The target is a HyaD/HybD family hydrogenase maturation endopeptidase from Sulfurovum.

Target sequence: MKTIVIGVGNTLFKDDGIGVYAASYLKNNYAFSPHLEILDGGTMGLNLIGYLQAYEQVVILDTLSIDDEPGKLYRIPGEAFHGLGAQRNTAHEVEIIQMLEAGALYGLKARVTILGIVPEDITSVSIGLSSALEKQFSSYLQLVLDEITALGIKPRRTKERSLQTVIAELMGSDHR

Starting binder sequence: DREEKRRLKYIIKMMTEALRDEAYRVQRAERRGKKNAPELREQLEKVIKIEKELEELEKELDKQ

Backbone model:
Amino acid sequence: MKTIVIGVGNTLFKDDGIGVYAASYLKNNYAFSPHLEILDGGTMGLNLIGYLQAYEQVVILDTLSIDDEPGKLYRIPGEAFHGLGAQRNTAHEVEIIQMLEAGALYGLKARVTILGIVPEDITSVSIGLSSALEKQFSSYLQLVLDEITALGIKPRRTKERSLQTVIAELMGSDHR
Amino acid sequence: DREEKRRLKYIIKMMTEALRDEAYRVQRAERRGKKNAPELREQLEKVIKIEKELEELEKELDKQ
Repeated sequence: MKTIVIGVGNTLFKDDGIGVYAASYLKNNYAFSPHLEILDGGTMGLNLIGYLQAYEQVVILDTLSIDDEPGKLYRIPGEAFHGLGAQRNTAHEVEIIQMLEAGALYGLKARVTILGIVPEDITSVSIGLSSALEKQFSSYLQLVLDEITALGIKPRRTKERSLQTVIAELMGSDHR
Repeated sequence: DREEKRRLKYIIKMMTEALRDEAYRVQRAERRGKKNAPELREQLEKVIKIEKELEELEKELDKQ
């Protein structure tokens, strides 16, 4: 069963990058059996629709614009996702919503799951996470690993790169 | 059909507006400081390119 994990968000705006960081962390520290495609993405526009055509299971990692405690974790089936009523949807949350609408319009059958975390700060121009989200990163990562395992894919840790190292490599200050 | 065209046009409109907002956010950040300026410029160019592609698709749908 063909599966992809897509980390979305803008890494230049503090917590807004956590989906990308989590995807890159998994890509750099784990092997998966059977194969799991991992995309440390960003702004993708209609390109997200292509993944609904190419994959049977799509797991999206993102912040959520929900009025709740920073660091709170959510697992949201794609059919239930509409920004959860938030009036402050980020651009990539709108991209996810419109990807799901386009998938429904064209009858695409991919199973979509959004694994979300409530951010503390998505407005500061800063590389890295707020303290609240740094503290929650291991819990968020475990949520992602649990979903991957529930989909029948066995993760195996192969390296011990820190989040800080992963962020530095992602932003181009070290070799990729 | 007409309902499918209307839904697709709305999808494209909403994505275009979201990308325009993102481009504005990145552009404003670039103008305010020198931190991460090359990364901000690169990101801005990418977002604007995707926005323009969506605008062209919306115009094509309007012709029909």

Every structure and outcome here is a computed prediction, with nothing measured.

## Trial 1: positions 36 and 43

We begin with p.Asn36Val and p.Gln43Thr in the binder. The modelled interface deteriorates sharply, leaving no reliable placement, so the starting design remains the parent sequence. Asn36, in the binder's loop, only grazes the target. Gln43, on its second helix, hydrogen-bonds to target Asn10 and rests against target Leu12. Threonine may be too short to do the same.

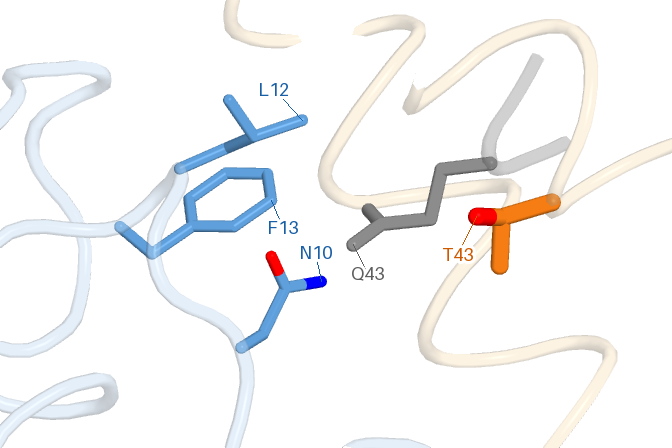
The p.Gln43Thr edit, laid onto the earlier pose, with the old side chain gray, the new one orange and target Asn10, Leu12 and Phe13 blue. Each close-up shows one of several predicted models, with close polar atoms joined by dashes; only those that persist from model to model count as bonds in the text.

## Trial 2: positions 4 and 18

With p.Glu4Asp and p.Ala18Pro, computed binding goes far down, and neither edit is kept. On the binder's first helix, Glu4 touches target Leu105, while Ala18 sits against target Ala91 and Val94. The variant has no trustworthy pose. Proline lacks the backbone hydrogen a helix needs, which makes it the likelier culprit.

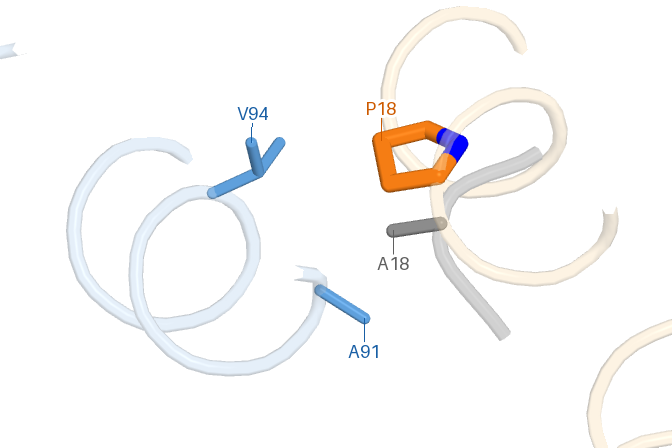
The p.Ala18Pro edit beside target Ala91 and Val94.

## Trial 3: positions 7, 14 and 43

Now take p.Arg7Lys, p.Met14Asn and p.Gln43Asp. The design ranks far worse, cannot be placed with confidence, and is dropped. Binder Arg7 forms a salt bridge with target Glu101 and leans on target Leu105, while binder Met14 contacts target Gln98. Lysine preserves the charge, but aspartate shortens position 43 and removes its hydrogen-bond donor. We cannot separate these effects.

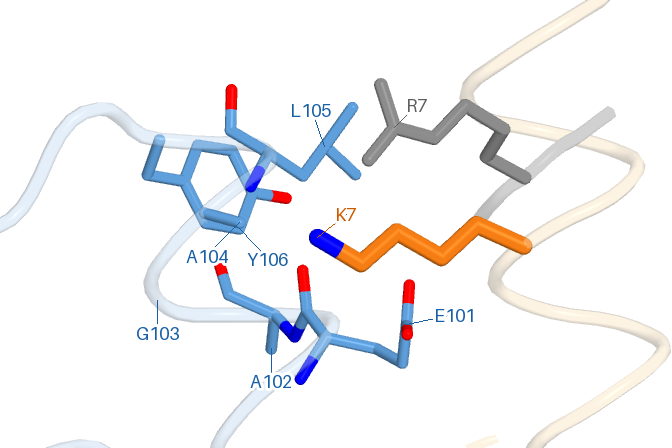
The p.Arg7Lys edit, laid onto the earlier pose, near target Glu101, Ala102, Leu105 and Tyr106.

## Trial 4: positions 18, 25 and 40

Together, p.Ala18Trp, p.Arg25Val and p.Leu40Val are expected to hurt badly, and the parent sequence stands. Arg25, on the binder's first helix, has three jobs on the target: covering Phe13, forming a salt bridge with Asp16 and hydrogen-bonding to the Ile122 backbone. Valine can make neither polar contact. Tryptophan may also crowd Ala18's spot, and shortening Leu40 may loosen its hold on target Leu12 and Val125. No dependable pose emerges.

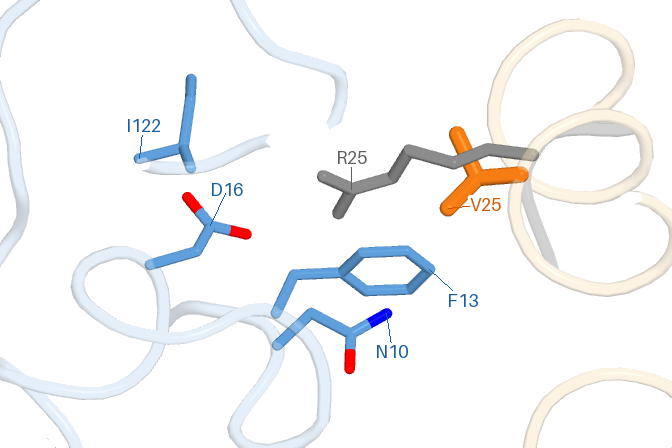
The p.Arg25Val edit, laid onto the earlier pose, with target Asn10, Phe13, Asp16 and Ile122.

## Trial 5: positions 14 and 25

Next come p.Met14Phe and p.Arg25Ser. Computed binding falls steeply, the placement becomes uncertain, and we discard both. Phenylalanine puts a rigid ring where flexible methionine meets target Gln98. Serine is polar, but it is uncharged and probably too short to reach target Asp16 as arginine does.

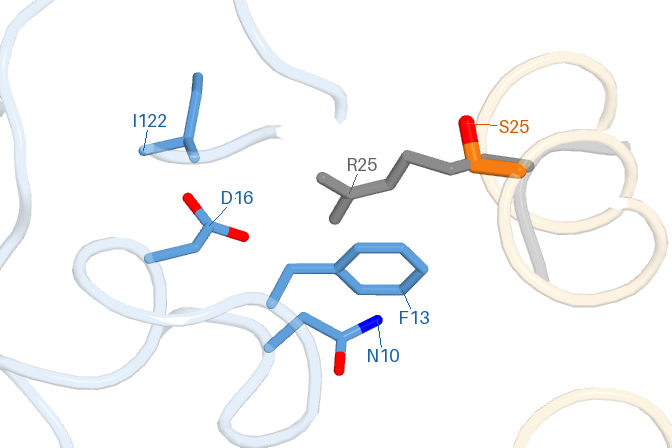
The p.Arg25Ser edit, laid onto the earlier pose, near target Asn10, Phe13, Asp16 and Ile122.

## Trial 6: positions 14 and 15

With p.Met14Asn and p.Met15Leu, the modelled interface improves, and this becomes the parent sequence. Binder Asn14 keeps the contact with target Gln98. Leu15 retains target Leu46, Glu95 and Gln98, but gives up methionine's contacts with Gly45 and Met99. The contacts alone don't explain the gain, though leucine's lower flexibility may help. We also learn that Asn14 was probably not the trouble in trial 3.

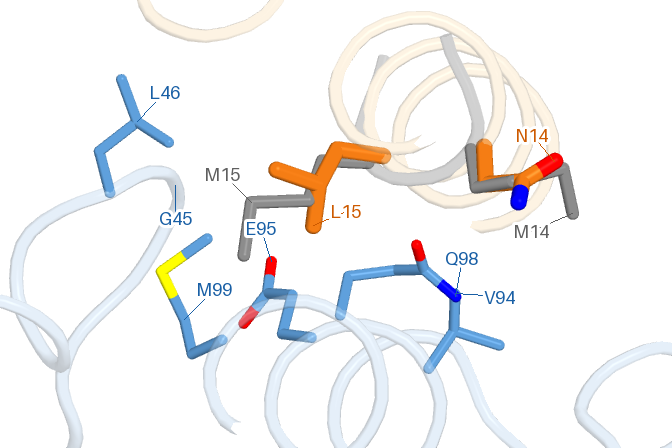
The p.Met15Leu and p.Met14Asn edits among target Gly45, Leu46, Val94, Glu95, Gln98 and Met99.

## Trial 7: positions 33 and 43

The pair p.Gly33Asn and p.Gln43Asn ranks far worse, with no settled pose, and is set aside. Gly33, in the binder's loop, has no lasting target contact. At position 43, asparagine keeps glutamine's amide but is one carbon shorter. That suggests the bond to target Asn10 may depend on reach as well as chemistry.

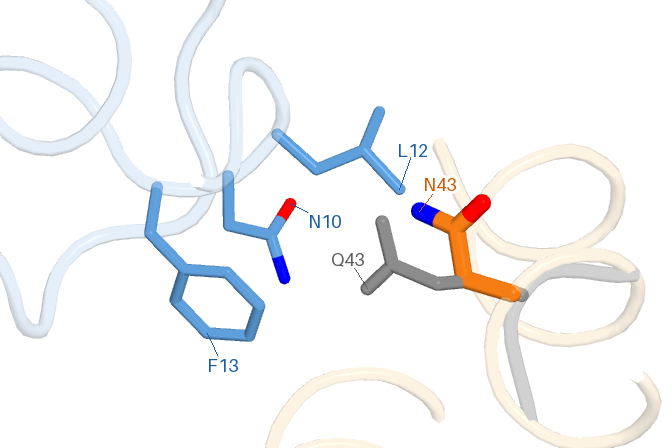
The p.Gln43Asn edit, laid onto the earlier pose, beside target Asn10, Leu12 and Phe13.

## Trial 8: positions 39 and 54

On the binder's second helix, we try p.Glu39Arg and p.Leu54Lys. Computed binding drops a long way, so neither stays. Glu39 lies against target Leu12, and Leu54 against target Leu46. One edit reverses a charge, and the other brings a charge into a hydrophobic contact. Either could explain why no convincing pose remains.

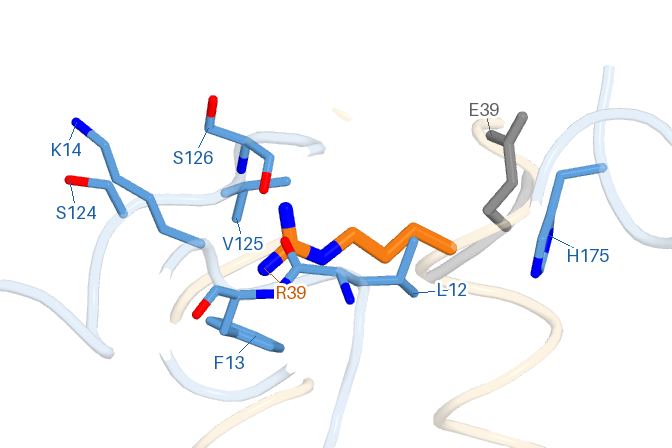
The p.Glu39Arg edit, laid onto the earlier pose, with nearby target residues including Leu12, Phe13, Lys14 and Val125.

## Trial 9: positions 25 and 43

What about p.Arg25Pro with p.Gln43Val? The modelled interface deteriorates severely, and the parent sequence is unchanged. These side chains cannot replace the polar contacts with target Asp16, Ile122 and Asn10, and proline may distort the binder's first helix too. The variant finds no reliable position on the target.

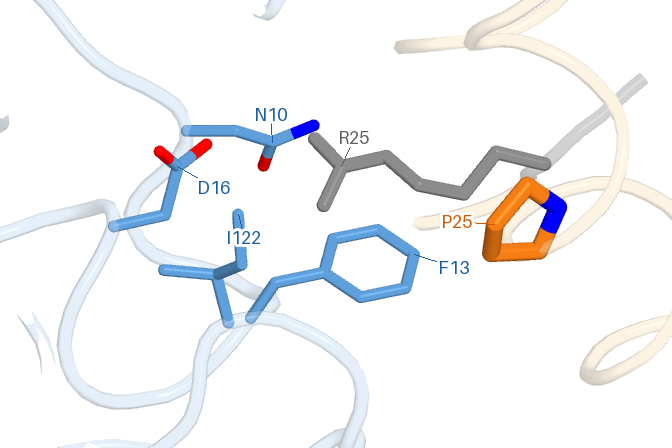
The p.Arg25Pro edit, laid onto the earlier pose, facing target Asn10, Phe13, Asp16 and Ile122.

## Trial 10: positions 25 and 26

The neighbouring edits p.Arg25His and p.Val26Trp are expected to hurt greatly, and we leave them behind. Both original binder residues touch target Phe13. Aromatic rings might seem suitable partners for it, yet the pose becomes unreliable. Histidine, shorter than arginine and usually neutral, probably cannot sustain the salt bridge, and tryptophan may be too bulky.

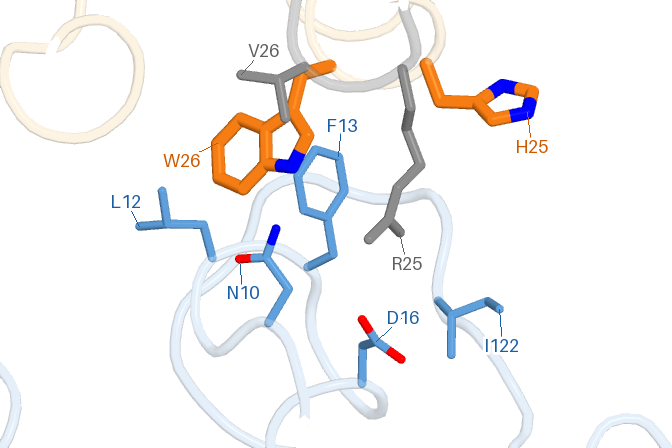
The p.Arg25His and p.Val26Trp edits, laid onto the earlier pose, with target Asn10, Leu12, Phe13, Asp16 and Ile122.

## Trial 11: positions 15, 40 and 54

Here we have p.Leu15Val, p.Leu40Phe and p.Leu54Phe. The variant ranks far worse and is not kept. Binder Leu15 and Leu54 both touch target Leu46, while binder Leu40 now meets target Leu12, Phe13 and Val125. All three replacements are hydrophobic, yet no firm placement results, so size and shape presumably matter at one or more of these sites.

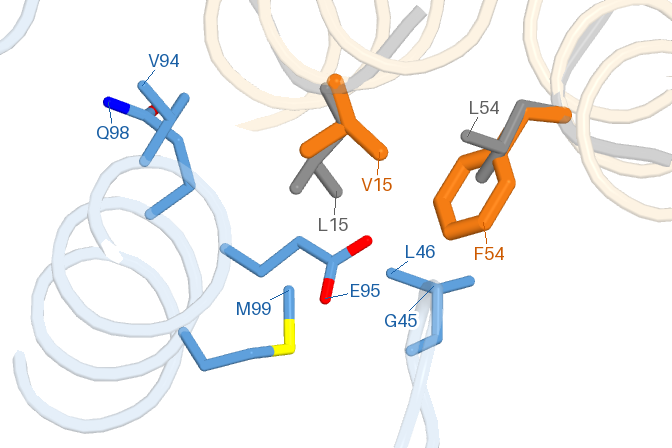
The p.Leu15Val and p.Leu54Phe edits, laid onto the earlier pose, near target residues including Leu46, Glu95 and Gln98.

## Trial 12: positions 15 and 35

After p.Leu15Ala and p.Lys35Arg, computed binding goes down sharply, the pose is in doubt, and both edits are dropped. Lys35, in the binder's loop, just brushes target Val125, and arginine keeps its charge. The likelier cause is alanine, which would leave a gap where leucine meets target Leu46, Glu95 and Gln98.

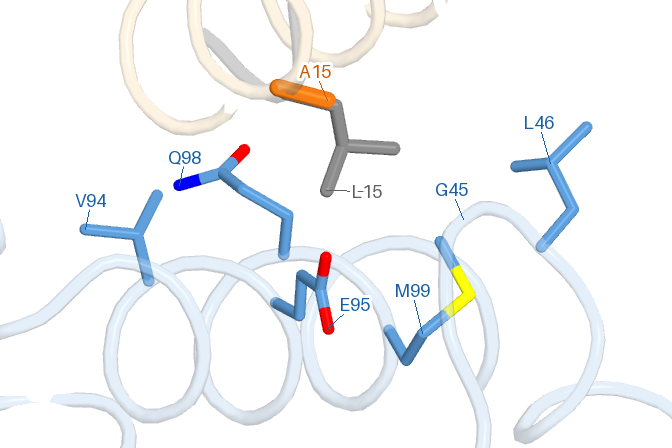
The p.Leu15Ala edit, laid onto the earlier pose, with target Gly45, Leu46, Val94, Glu95, Gln98 and Met99.

## Trial 13: positions 19 and 36

Now consider p.Leu19Tyr and p.Asn36Phe. The design ranks better and becomes the parent sequence. Binder Leu19 hardly reaches target Glu95, whereas tyrosine hydrogen-bonds to it and presses against both it and target Met44. In the binder's loop, Asn36 touches target Val125, and phenylalanine extends that to Leu12 and Ile127, a hydrophobic patch suited to a ring. Binder Val47 also gains contact with target Met44. Either edit, or both, could account for the improvement.

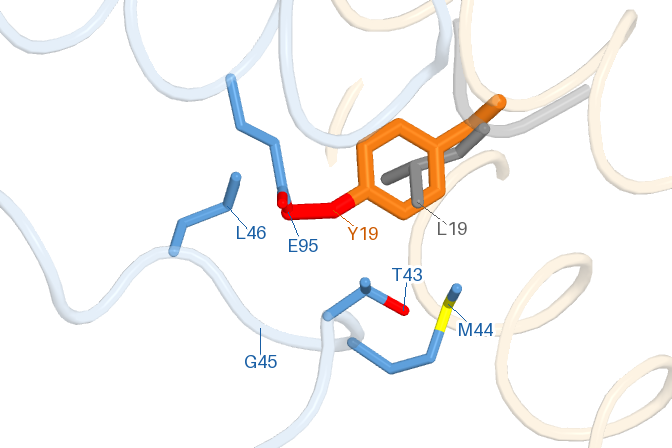
The p.Leu19Tyr edit beside target Thr43, Met44, Gly45, Leu46 and Glu95.

## Trial 14: positions 11 and 39

Combining p.Ile11Ala and p.Glu39Gln is expected to hurt, so we keep neither. Binder Ile11 contacts target Gln98, Glu101 and Ala102, but alanine reaches only Gln98. Binder Gln39 still touches target Leu12. Elsewhere, binder Tyr19 picks up target Ala91, while binder Glu4, Asn14 and Glu22 lose packing contacts. Removing bulk at position 11 plausibly loosens the first helix.

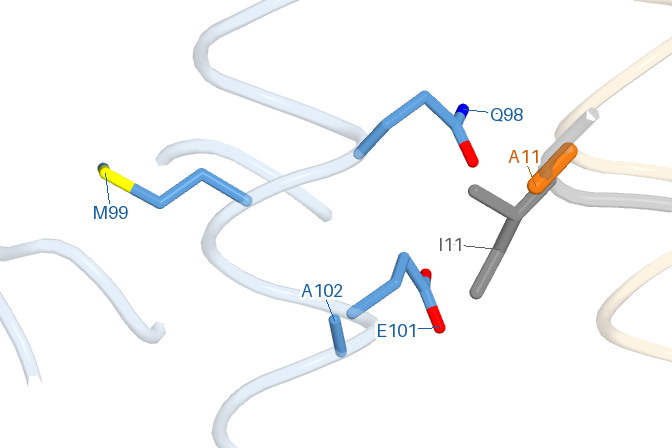
The p.Ile11Ala edit with target Gln98, Met99, Glu101 and Ala102.

## Trial 15: positions 10 and 14

With p.Tyr10Met and p.Asn14Gln, computed binding is essentially unchanged, and the parent sequence stays. Binder position 10 only skims target Gln98 with either side chain, and Gln14 lies against it as Asn14 does. Binder Tyr19 gains a hydrogen bond to the backbone of target Gly45, with no evident net benefit. These two positions seem to allow some variation.

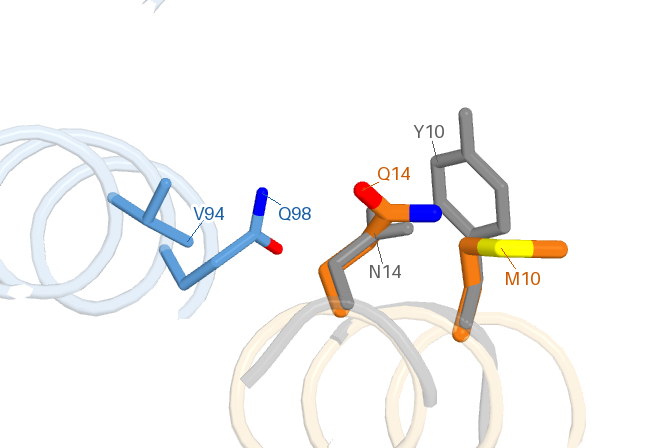
The p.Asn14Gln and p.Tyr10Met edits near target Val94 and Gln98.

## Trial 16: positions 33, 50 and 59

Bring in p.Gly33Asn, p.Ile50Phe and p.Lys59Arg, and the modelled interface improves. All three enter the parent sequence. Binder Ile50 touches only target Met44 at this stage, while phenylalanine's broad ring spans Thr43, Met44 and Gly45. Binder Asn33 adds a contact with target Val125, and position 59 has no persistent contact before or after. Binder Lys46 gains a hydrogen bond to the target's Thr43 backbone, although binder Val26 and Val47 lose contacts.

Wider coverage of the target's loops may explain the gain, but no edit is isolated. Since Asn33 is accommodated here, Asn43 looks the likelier problem in trial 7.

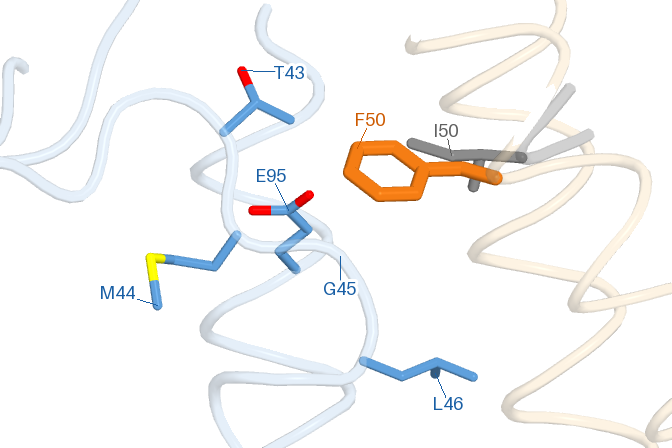
The p.Ile50Phe edit with target Thr43, Met44, Gly45, Leu46 and Glu95.

## Trial 17: positions 11, 18 and 25

We turn to p.Ile11Met, p.Ala18Ser and p.Arg25Gln. The design ranks far worse and is set aside. The binder shifts on the target: Met11 loses isoleucine's contacts with target Glu101 and Ala102, and Ser18 merely grazes target Ala91 where alanine sat against Val94. Gln25 holds none of arginine's contacts. Losing that charge may contribute, but three first-helix contact points change at once.

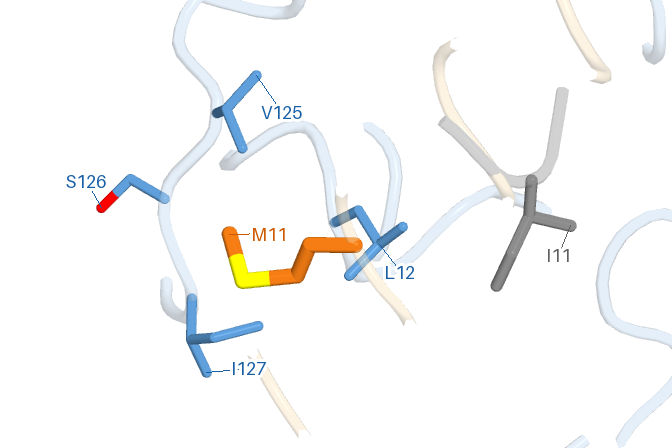
The p.Ile11Met edit, with the old binder laid onto the new pose, and target Leu12, Val125, Ser126 and Ile127.

## What this target wants

The best design comes from trial 16 and carries p.Met14Asn, p.Met15Leu, p.Leu19Tyr, p.Gly33Asn, p.Asn36Phe, p.Ile50Phe and p.Lys59Arg. It ranks far better than the start, with a confidently predicted interface.

Final binder sequence: DREEKRRLKYIIKNLTEAYRDEAYRVQRAERRNKKFAPELREQLEKVIKFEKELEELERELDKQ

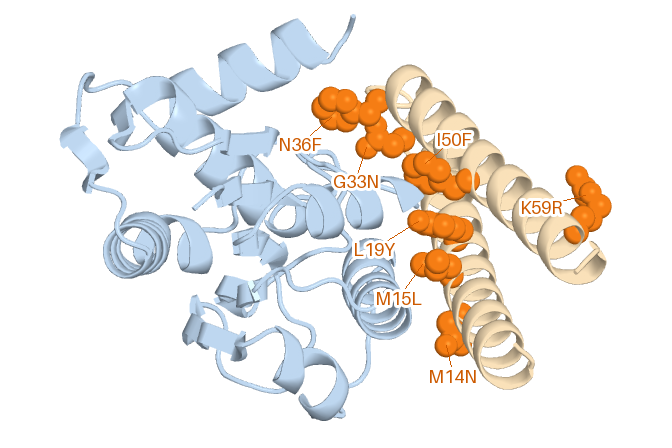
The final complex, with the target pale blue, the binder pale orange and side chains that differ from the start as orange spheres.

Because edits always came in groups, advice on single positions is inference. The predictions favor keeping binder Arg25 for target Phe13, Asp16 and Ile122, and binder Gln43 for target Asn10. Every variant replacing either ranks far worse. Binder Glu22 also hydrogen-bonds to target Asn10, and binder Arg7 pairs with target Glu101.

Along the target's helical face, the predictions favor isoleucine at binder position 11, leucine at 15 and a small alanine at 18, with Asn14 and Tyr19 hydrogen-bonding to target Gln98 and Glu95. They favor binder Phe36 and Leu40 on the hydrophobic patch around target Val125, binder Phe50 across target Thr43 to Gly45, and binder Leu54 against target Leu46.

The changes to avoid, on these predictions, are shortening the polar side chains at binder positions 25 and 43, shrinking 11 or 15, putting proline in the first helix, and bringing charge or extra bulk to the leucine contacts of the second.